Engineer: The target is a DUF4325 domain-containing protein: MMKKIELDFDRYDRTLISLSGRKFGEKTYNDQVAPYIEKQEKVTLVFPDKIEVVASSFVQGLFYKELEEIGLNSVKSKFTIESKVNGFAQNFWGSLD

The starting design is an 82-residue minibinder: SQYDNPEFDLREIKEDVIDVDRDGQSPKHMFDLFKRSFQNYIDFVKEEGLEEDEEAIYIIEEYEEAVELYEEAIKEVEEANQ

Predicted starting complex, target first:
Amino acid sequence: MMKKIELDFDRYDRTLISLSGRKFGEKTYNDQVAPYIEKQEKVTLVFPDKIEVVASSFVQGLFYKELEEIGLNSVKSKFTIESKVNGFAQNFWGSLD
Amino acid sequence: SQYDNPEFDLREIKEDVIDVDRDGQSPKHMFDLFKRSFQNYIDFVKEEGLEEDEEAIYIIEEYEEAVELYEEAIKEVEEANQ
């Protein structure tokens, strides 16, 4: 069973159209992901359409804790990235390769 | 800092630009989107009447410094690629 989490960045700053910063990534994980998932759940993270680009630092911060706990291959198996922006998911995962 | 800016970290901008270029994407496009975010923030500050607010002033100054760092990083990447 796959849990779907719709990420919300307007709660931090409604003007955002790109995401960067390790601390911002980590905050997003702690606020919006960690409280709602179990270790064995598959998770889909949905990014809002207005977010056009995500920097490597944000992605690394977002998954810092998961990467330390289960490693890259398991993170890629556990999490799916959804966005209506073309190429978003490919760019997202490239930040960790 | 008494004012957290969660949107970016000045220390990471050069690394982010290098990574985008290495991955075959456009650092200039990334920077263009960043500048649009900055303009959106400026517009927000004006709409809310926050021009004299200490937090707004601090965040705008951080954005201005970030623009300079993006420009420097992109120039360095372009020179390295010639």
């Amino acid at each position: 069973m796959m849990k779907k989490i719709e990420l919300d960045f307007d709660r931090y700053d409604r003007t955002l159209i790109s995401l960067s910063g390790r601390k911002f990534g980590e905050k997003t994980y702690n606020d919006q992901v960690a409280p709602y998932i179990e270790k064995q759940e598959k998770v889909t993270l949905v990014f809002p359409d207005k977010i056009e680009v995500v920097a490597s630092s944000f992605v690394q911060g977002l998954f810092y804790k998961e990467l330390e706990e289960i490693g890259l291959n398991s993170v890629k198996s556990k999490f799916t990235i959804e966005s209506k922006v073309n190429g978003f998911a490919q760019n997202f995962w490239g930040s960790l390769d | 800092s008494q004012y957290d800016n969660p949107e970016f970290d000045l220390r990471e901008i050069k690394e982010d630009v290098i990574d985008v270029d290495r991955d075959g994407q456009s650092p200039k496009h990334m920077f263009d989107l960043f500048k649009r975010s900055f303009q959106n923030y400026i517009d927000f500050v004006k709409e809310e009447g926050l021009e004299e607010d200490e937090e707004a002033i601090y965040i705008i100054e951080e954005y201005e410094e970030a623009v300079e760092l993006y420009e420097e990083a992109i120039k360095e990447v372009e020179e390295a690629n010639q």

Where do they meet?

Analyst: Mainly along the target's loop from D13 to I17, at E52, V53 and A55, and at its helical residues R22, S56 and S57. All structures and binding outcomes here are computed, not measured.

Engineer: Binder E7 lies against target D13 and L16, while binder E12 forms a salt bridge with target R22. Do E7->L and E12->F make the binder less sticky?

Analyst: Yes, it is predicted to be less sticky, with no reliable pose. Losing the salt bridge may matter, but neither mutation is isolated.

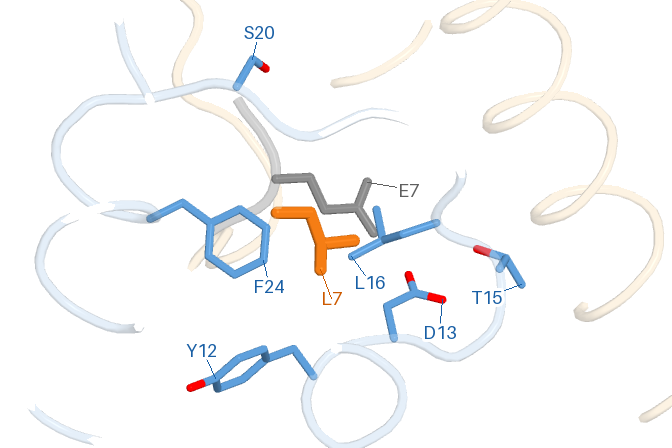
E7->L near target D13 and L16, with the old side chain gray, the new one orange and target residues blue. Here and below, any dashes link polar atoms that lie close in one sampled model; the text goes by what most predictions agree on, which may be fewer bonds.

Engineer: Binder S37 grazes target T15, L16 and I17, and binder F44 rests on target R14 and T15. Would I regret ordering S37->V with F44->Q?

Analyst: Probably; predicted binding gets worse. The mutant's placement is too uncertain for contacts to explain why.

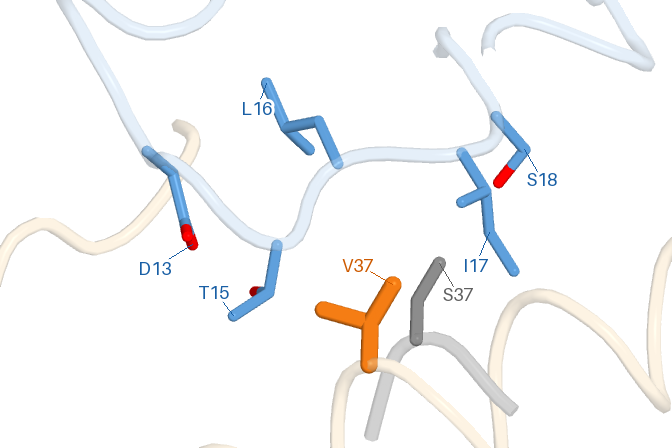
S37->V beside target T15, L16 and I17.

Engineer: E7->V and S37->F put hydrophobic groups beside that same target loop. Does the mutant gain or lose affinity?

Analyst: It loses predicted affinity, and no dependable pose emerges. Phenylalanine might crowd the loop, though either mutation could be responsible.

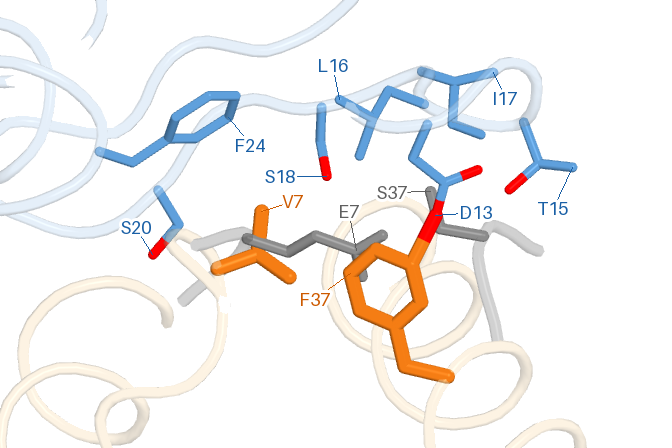
E7->V and S37->F near target D13, T15, L16 and I17.

Engineer: Binder D19 contacts target S56, and binder N40 contacts target T15. Do D19->S and N40->L give tighter binding?

Analyst: No, modelled binding is looser, with no settled pose. Either original side chain may suit its hydroxyl-bearing neighbour better.

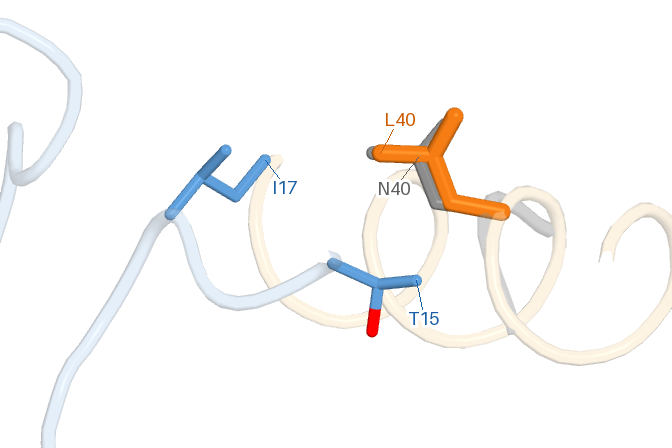
N40->L beside target T15 and I17.

Engineer: Binder D4 sits in a loop without a steady target contact. Does D4->E disrupt association?

Analyst: No, predicted association is about the same. E4 keeps the charge and only brushes target Y12 and D13, which may explain the indifference. The parent stays.

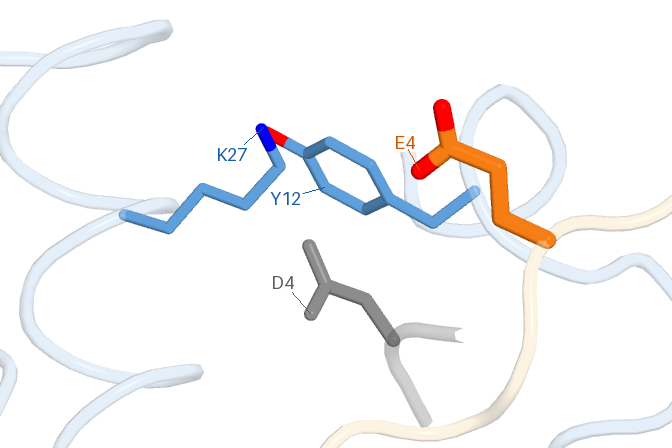
D4->E with target Y12 and K27, the old binder overlaid on the new pose.

Engineer: Binder P6 has no steady partner, while binder E48 pairs with target R14. Do P6->F and E48->Q improve affinity?

Analyst: No, computed affinity drops, and the pose is uncertain. Glutamine cannot keep the salt bridge, but replacing a rigid proline could also hurt.

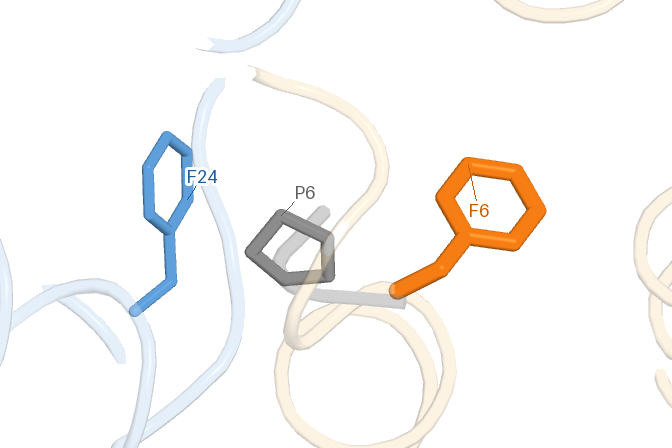
P6->F near target F24, the mutant overlaid on the parent's pose.

Engineer: Binder D9 skims target G21, and binder N40 leans on target T15. With D9->H and N40->T, is the binder less sticky?

Analyst: Yes, less sticky in the prediction, without a trustworthy pose. Both mutants replacing N40 fare worse, hinting that asparagine matters, though each carries another mutation.

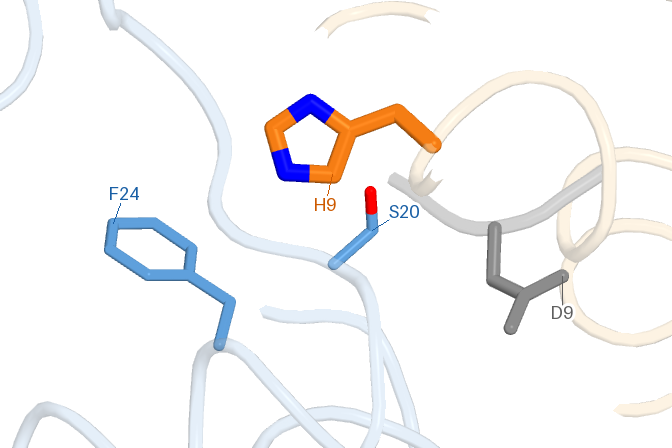
D9->H near target S20 and F24.

Engineer: L33, in the binder's second helix, sits against target E52 and V53. Is L33->V an order I'd regret?

Analyst: No, predicted binding improves greatly, and this becomes the parent. V33 keeps those partners and adds target I17 and S18. Binder M30 reaches target V53, and binder N40 hydrogen-bonds to the target's T15 backbone. The shorter side chain probably lets the helix settle closer.

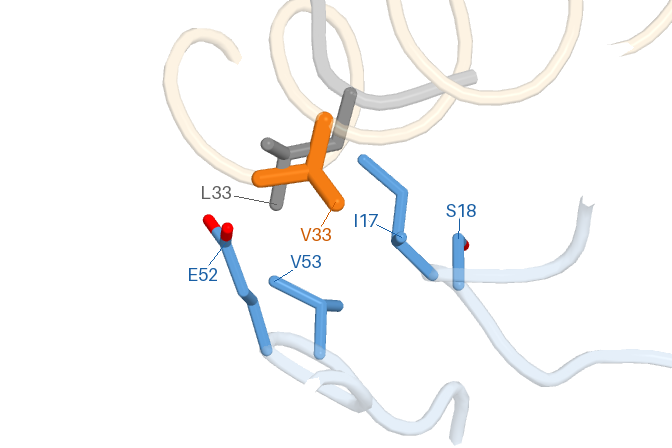
L33->V among target I17, S18, E52 and V53.

Engineer: Binder D4 now grazes target K23, and binder E7 touches target L16, F24 and the like-charged D13. Do D4->E and E7->Y gain or lose affinity?

Analyst: They gain predicted affinity, and both carry forward. Y7 hydrogen-bonds to the target's Y12 backbone and nestles against its Y12, D13, L16 and F24. E4 has no steady contact and is neutral alone in the earlier parent, so tyrosine likely deserves the credit, replacing charge repulsion with aromatic packing.

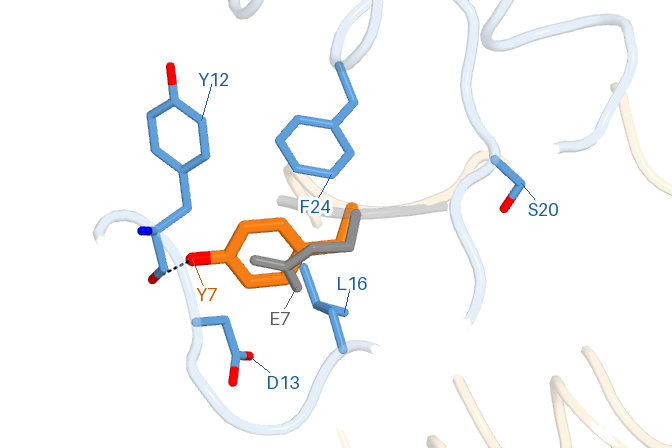
E7->Y among target Y12, D13, L16 and F24.

Engineer: Binder D9 still skims target G21, and binder F44 rests on target T15. Does the mutant with D9->M and F44->L bind more tightly?

Analyst: No, it is expected to bind far less tightly. M9 brushes target S20 and L44 still meets target T15, but binder Y7 loses target Y12 and F24. That loss may explain it, whichever mutation is the cause.

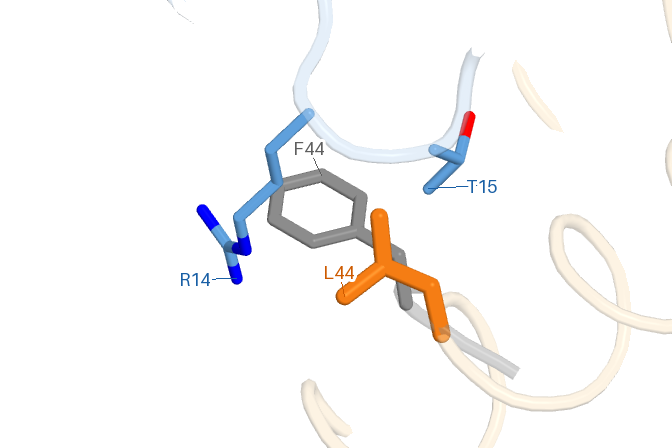
F44->L beside target R14 and T15.

Engineer: Binder F8 lightly touches target S20 and G21, as binder V20 does target N91. Do F8->Y and V20->N disrupt association?

Analyst: Yes, modelled association is severely disrupted. Y8 grazes target S20, N20 grazes target V54 and S56, and binder Y7 loses its packing against target Y12. These small changes hardly explain so large a drop.

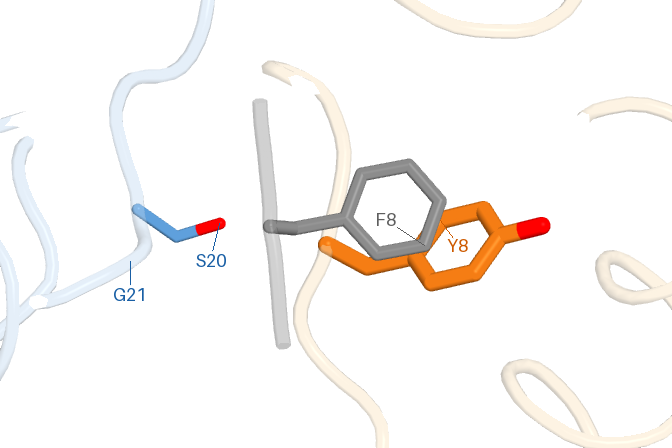
F8->Y near target S20 and G21.

Engineer: Binder S37 hydrogen-bonds to the target backbone at T15 and I17, and binder N40 does so at T15. Do S37->H and N40->H improve affinity?

Analyst: No, predicted affinity falls sharply. Both histidines touch the loop without making those bonds, and binder Y7 loses target Y12 and F24. The rings are probably too bulky for this close fit, though their effects aren't separated.

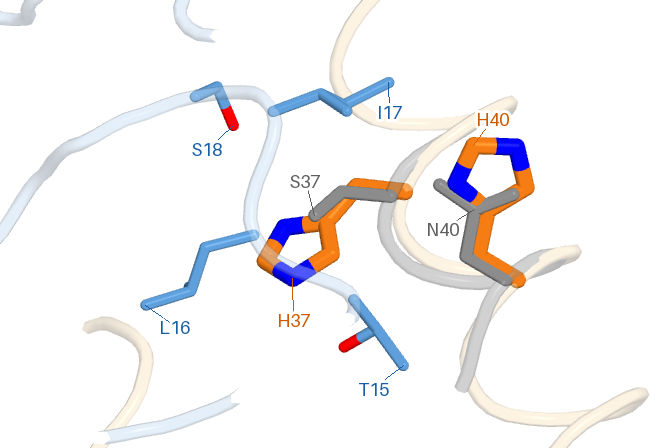
S37->H and N40->H along target T15, L16, I17 and S18.

Engineer: D16, in the binder's first helix, contacts target A55 and hydrogen-bonds to target S56 and S57. Does D16->K make the binder less sticky?

Analyst: Yes, far less sticky, as modelled. The pose shifts, K16 bonds to target N91 instead, and binder Y7 loses target Y12 and F24. The serines likely need a short hydrogen-bond acceptor, whereas lysine is a long donor.

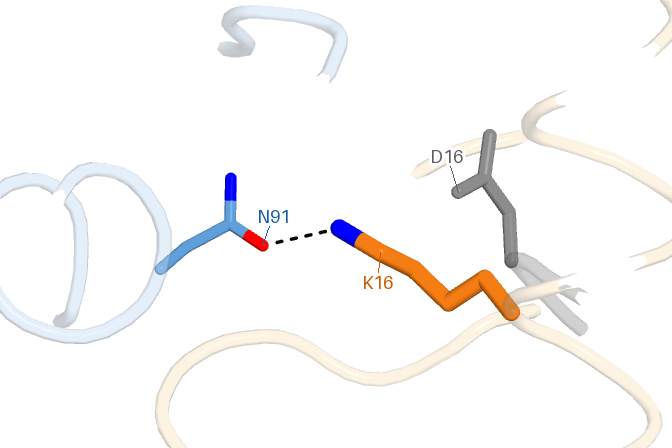
D16->K with target N91, the old binder overlaid on the new pose.

Engineer: Binder V20 barely reaches target N91, while binder R36 lies against target I17 and forms a salt bridge with target E52. Would I regret V20->A with R36->N?

Analyst: Not really; predicted binding is essentially unchanged, and the parent stays. A20 has no steady contact and N36 only brushes target I17. The salt bridge seems dispensable, although a new bond from binder Q25 to the target's N91 backbone might compensate.

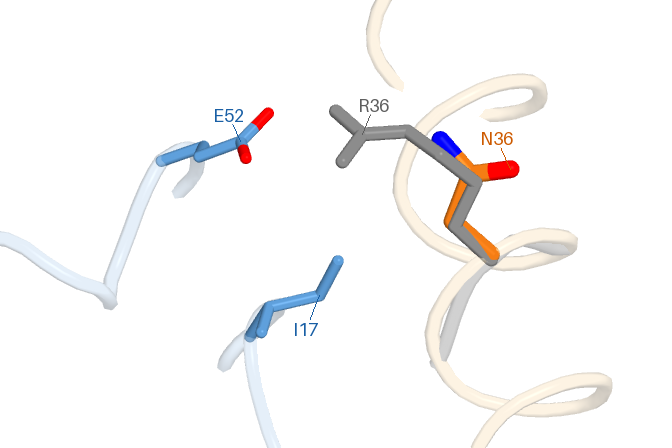
R36->N near target I17 and E52.

Engineer: Binder D23, in the first helix, touches target G94. Does D23->Y gain or lose affinity?

Analyst: Neither; computed affinity is conserved, and the mutation isn't kept. Y23 bonds to the target's G94 backbone and contacts its G94, S95 and D97. Extra contact here apparently buys little.

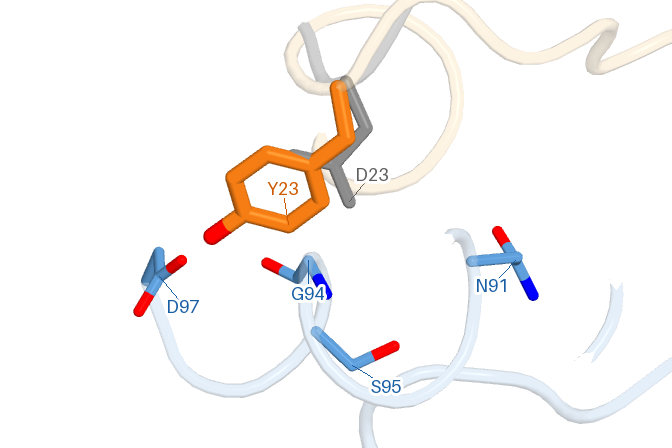
D23->Y near target G94, S95 and D97.

Engineer: Binder F34, in the second helix, makes only glancing contact with target S18. Does F34->Q tighten binding?

Analyst: No, predicted binding is far looser. Q34 meets target V53, but binder Y7 loses target D13 and L16, and binder D16 loses its bond to target S56. The phenylalanine may support the binder's own fold, holding those residues in place.

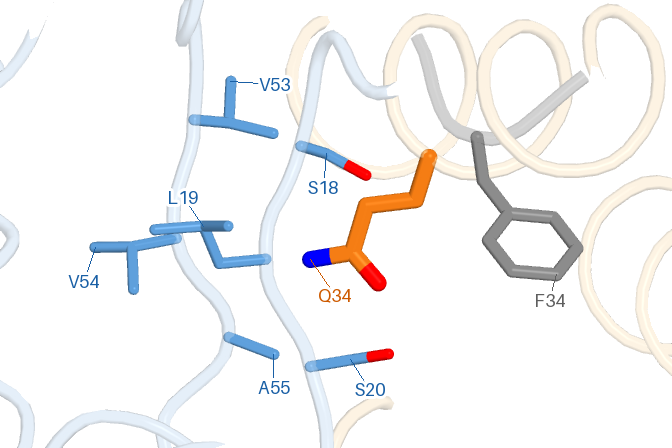
F34->Q near target S18, V53 and A55.

Engineer: Back at binder R36, against target I17 and E52, does R36->F disrupt association?

Analyst: Yes, predicted association weakens. F36 keeps the I17 contact without the salt bridge, and binder S37 loses its bond to the target's I17 backbone. Since the asparagine mutant tolerates losing the bridge, the ring disturbing S37 is the likelier cause.

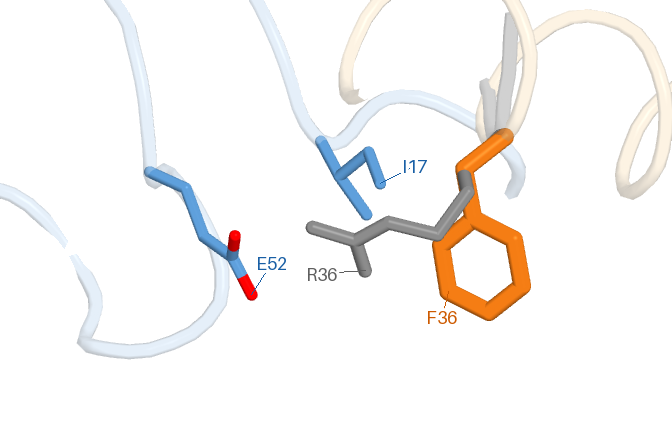
R36->F beside target I17 and E52.

Engineer: Does R36->K, replacing the same arginine, improve affinity?

Analyst: No, expected affinity is steady, so the parent stays. K36 touches target I17 without bridging to target E52, again suggesting that the bridge is optional.

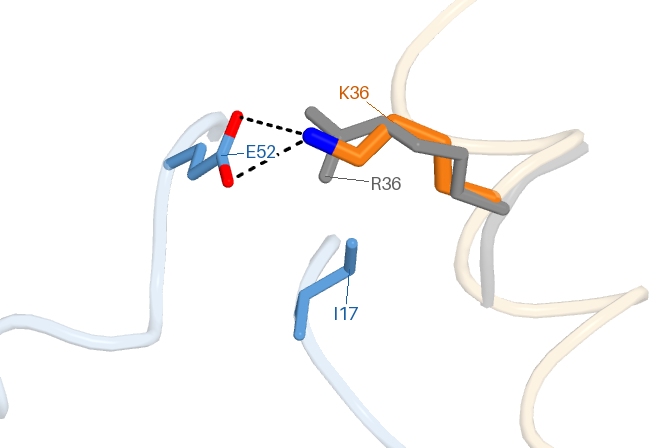
R36->K beside target I17 and E52.

Engineer: Which design ranks best overall?

Analyst: The one carrying D4->E, E7->Y and L33->V. It has a confidently modelled interface and is predicted to bind far better than the start: SQYENPYFDLREIKEDVIDVDRDGQSPKHMFDVFKRSFQNYIDFVKEEGLEEDEEAIYIIEEYEEAVELYEEAIKEVEEANQ

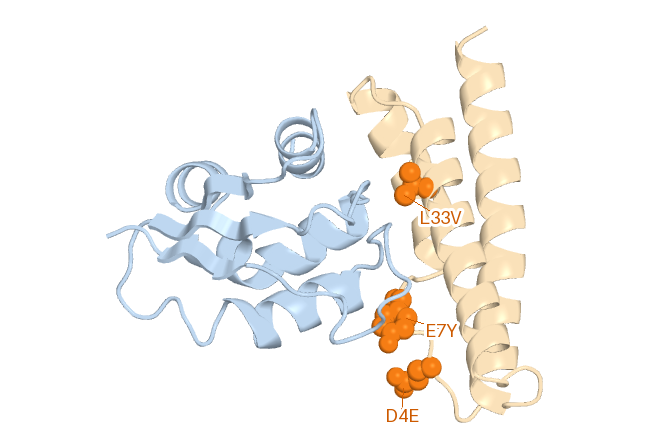
The final complex, with the target pale blue, the binder pale orange and side chains differing from the start as orange spheres.

Engineer: What does this target want from a binder?

Analyst: The predictions favor a close fit to its loops. Binder position 33 does best with compact valine against target I17, S18, E52 and V53, and binder position 7 appears to prefer tyrosine against target Y12, L16 and F24. Keep binder D16 to accept hydrogen bonds from target S56 and S57, and keep binder F34 despite its slight contact.

Paired mutations suggest, less firmly, keeping the binder's small polar S37 and N40 for the target backbone, its acidic E12 for target R22, and its aromatic F44 for target T15. Binder positions 4 and 23 show some freedom, and 36 accepts the polar replacements tried. Avoid lysine at 16, glutamine at 34, phenylalanine at 36 and, probably, bulk at 37 and 40.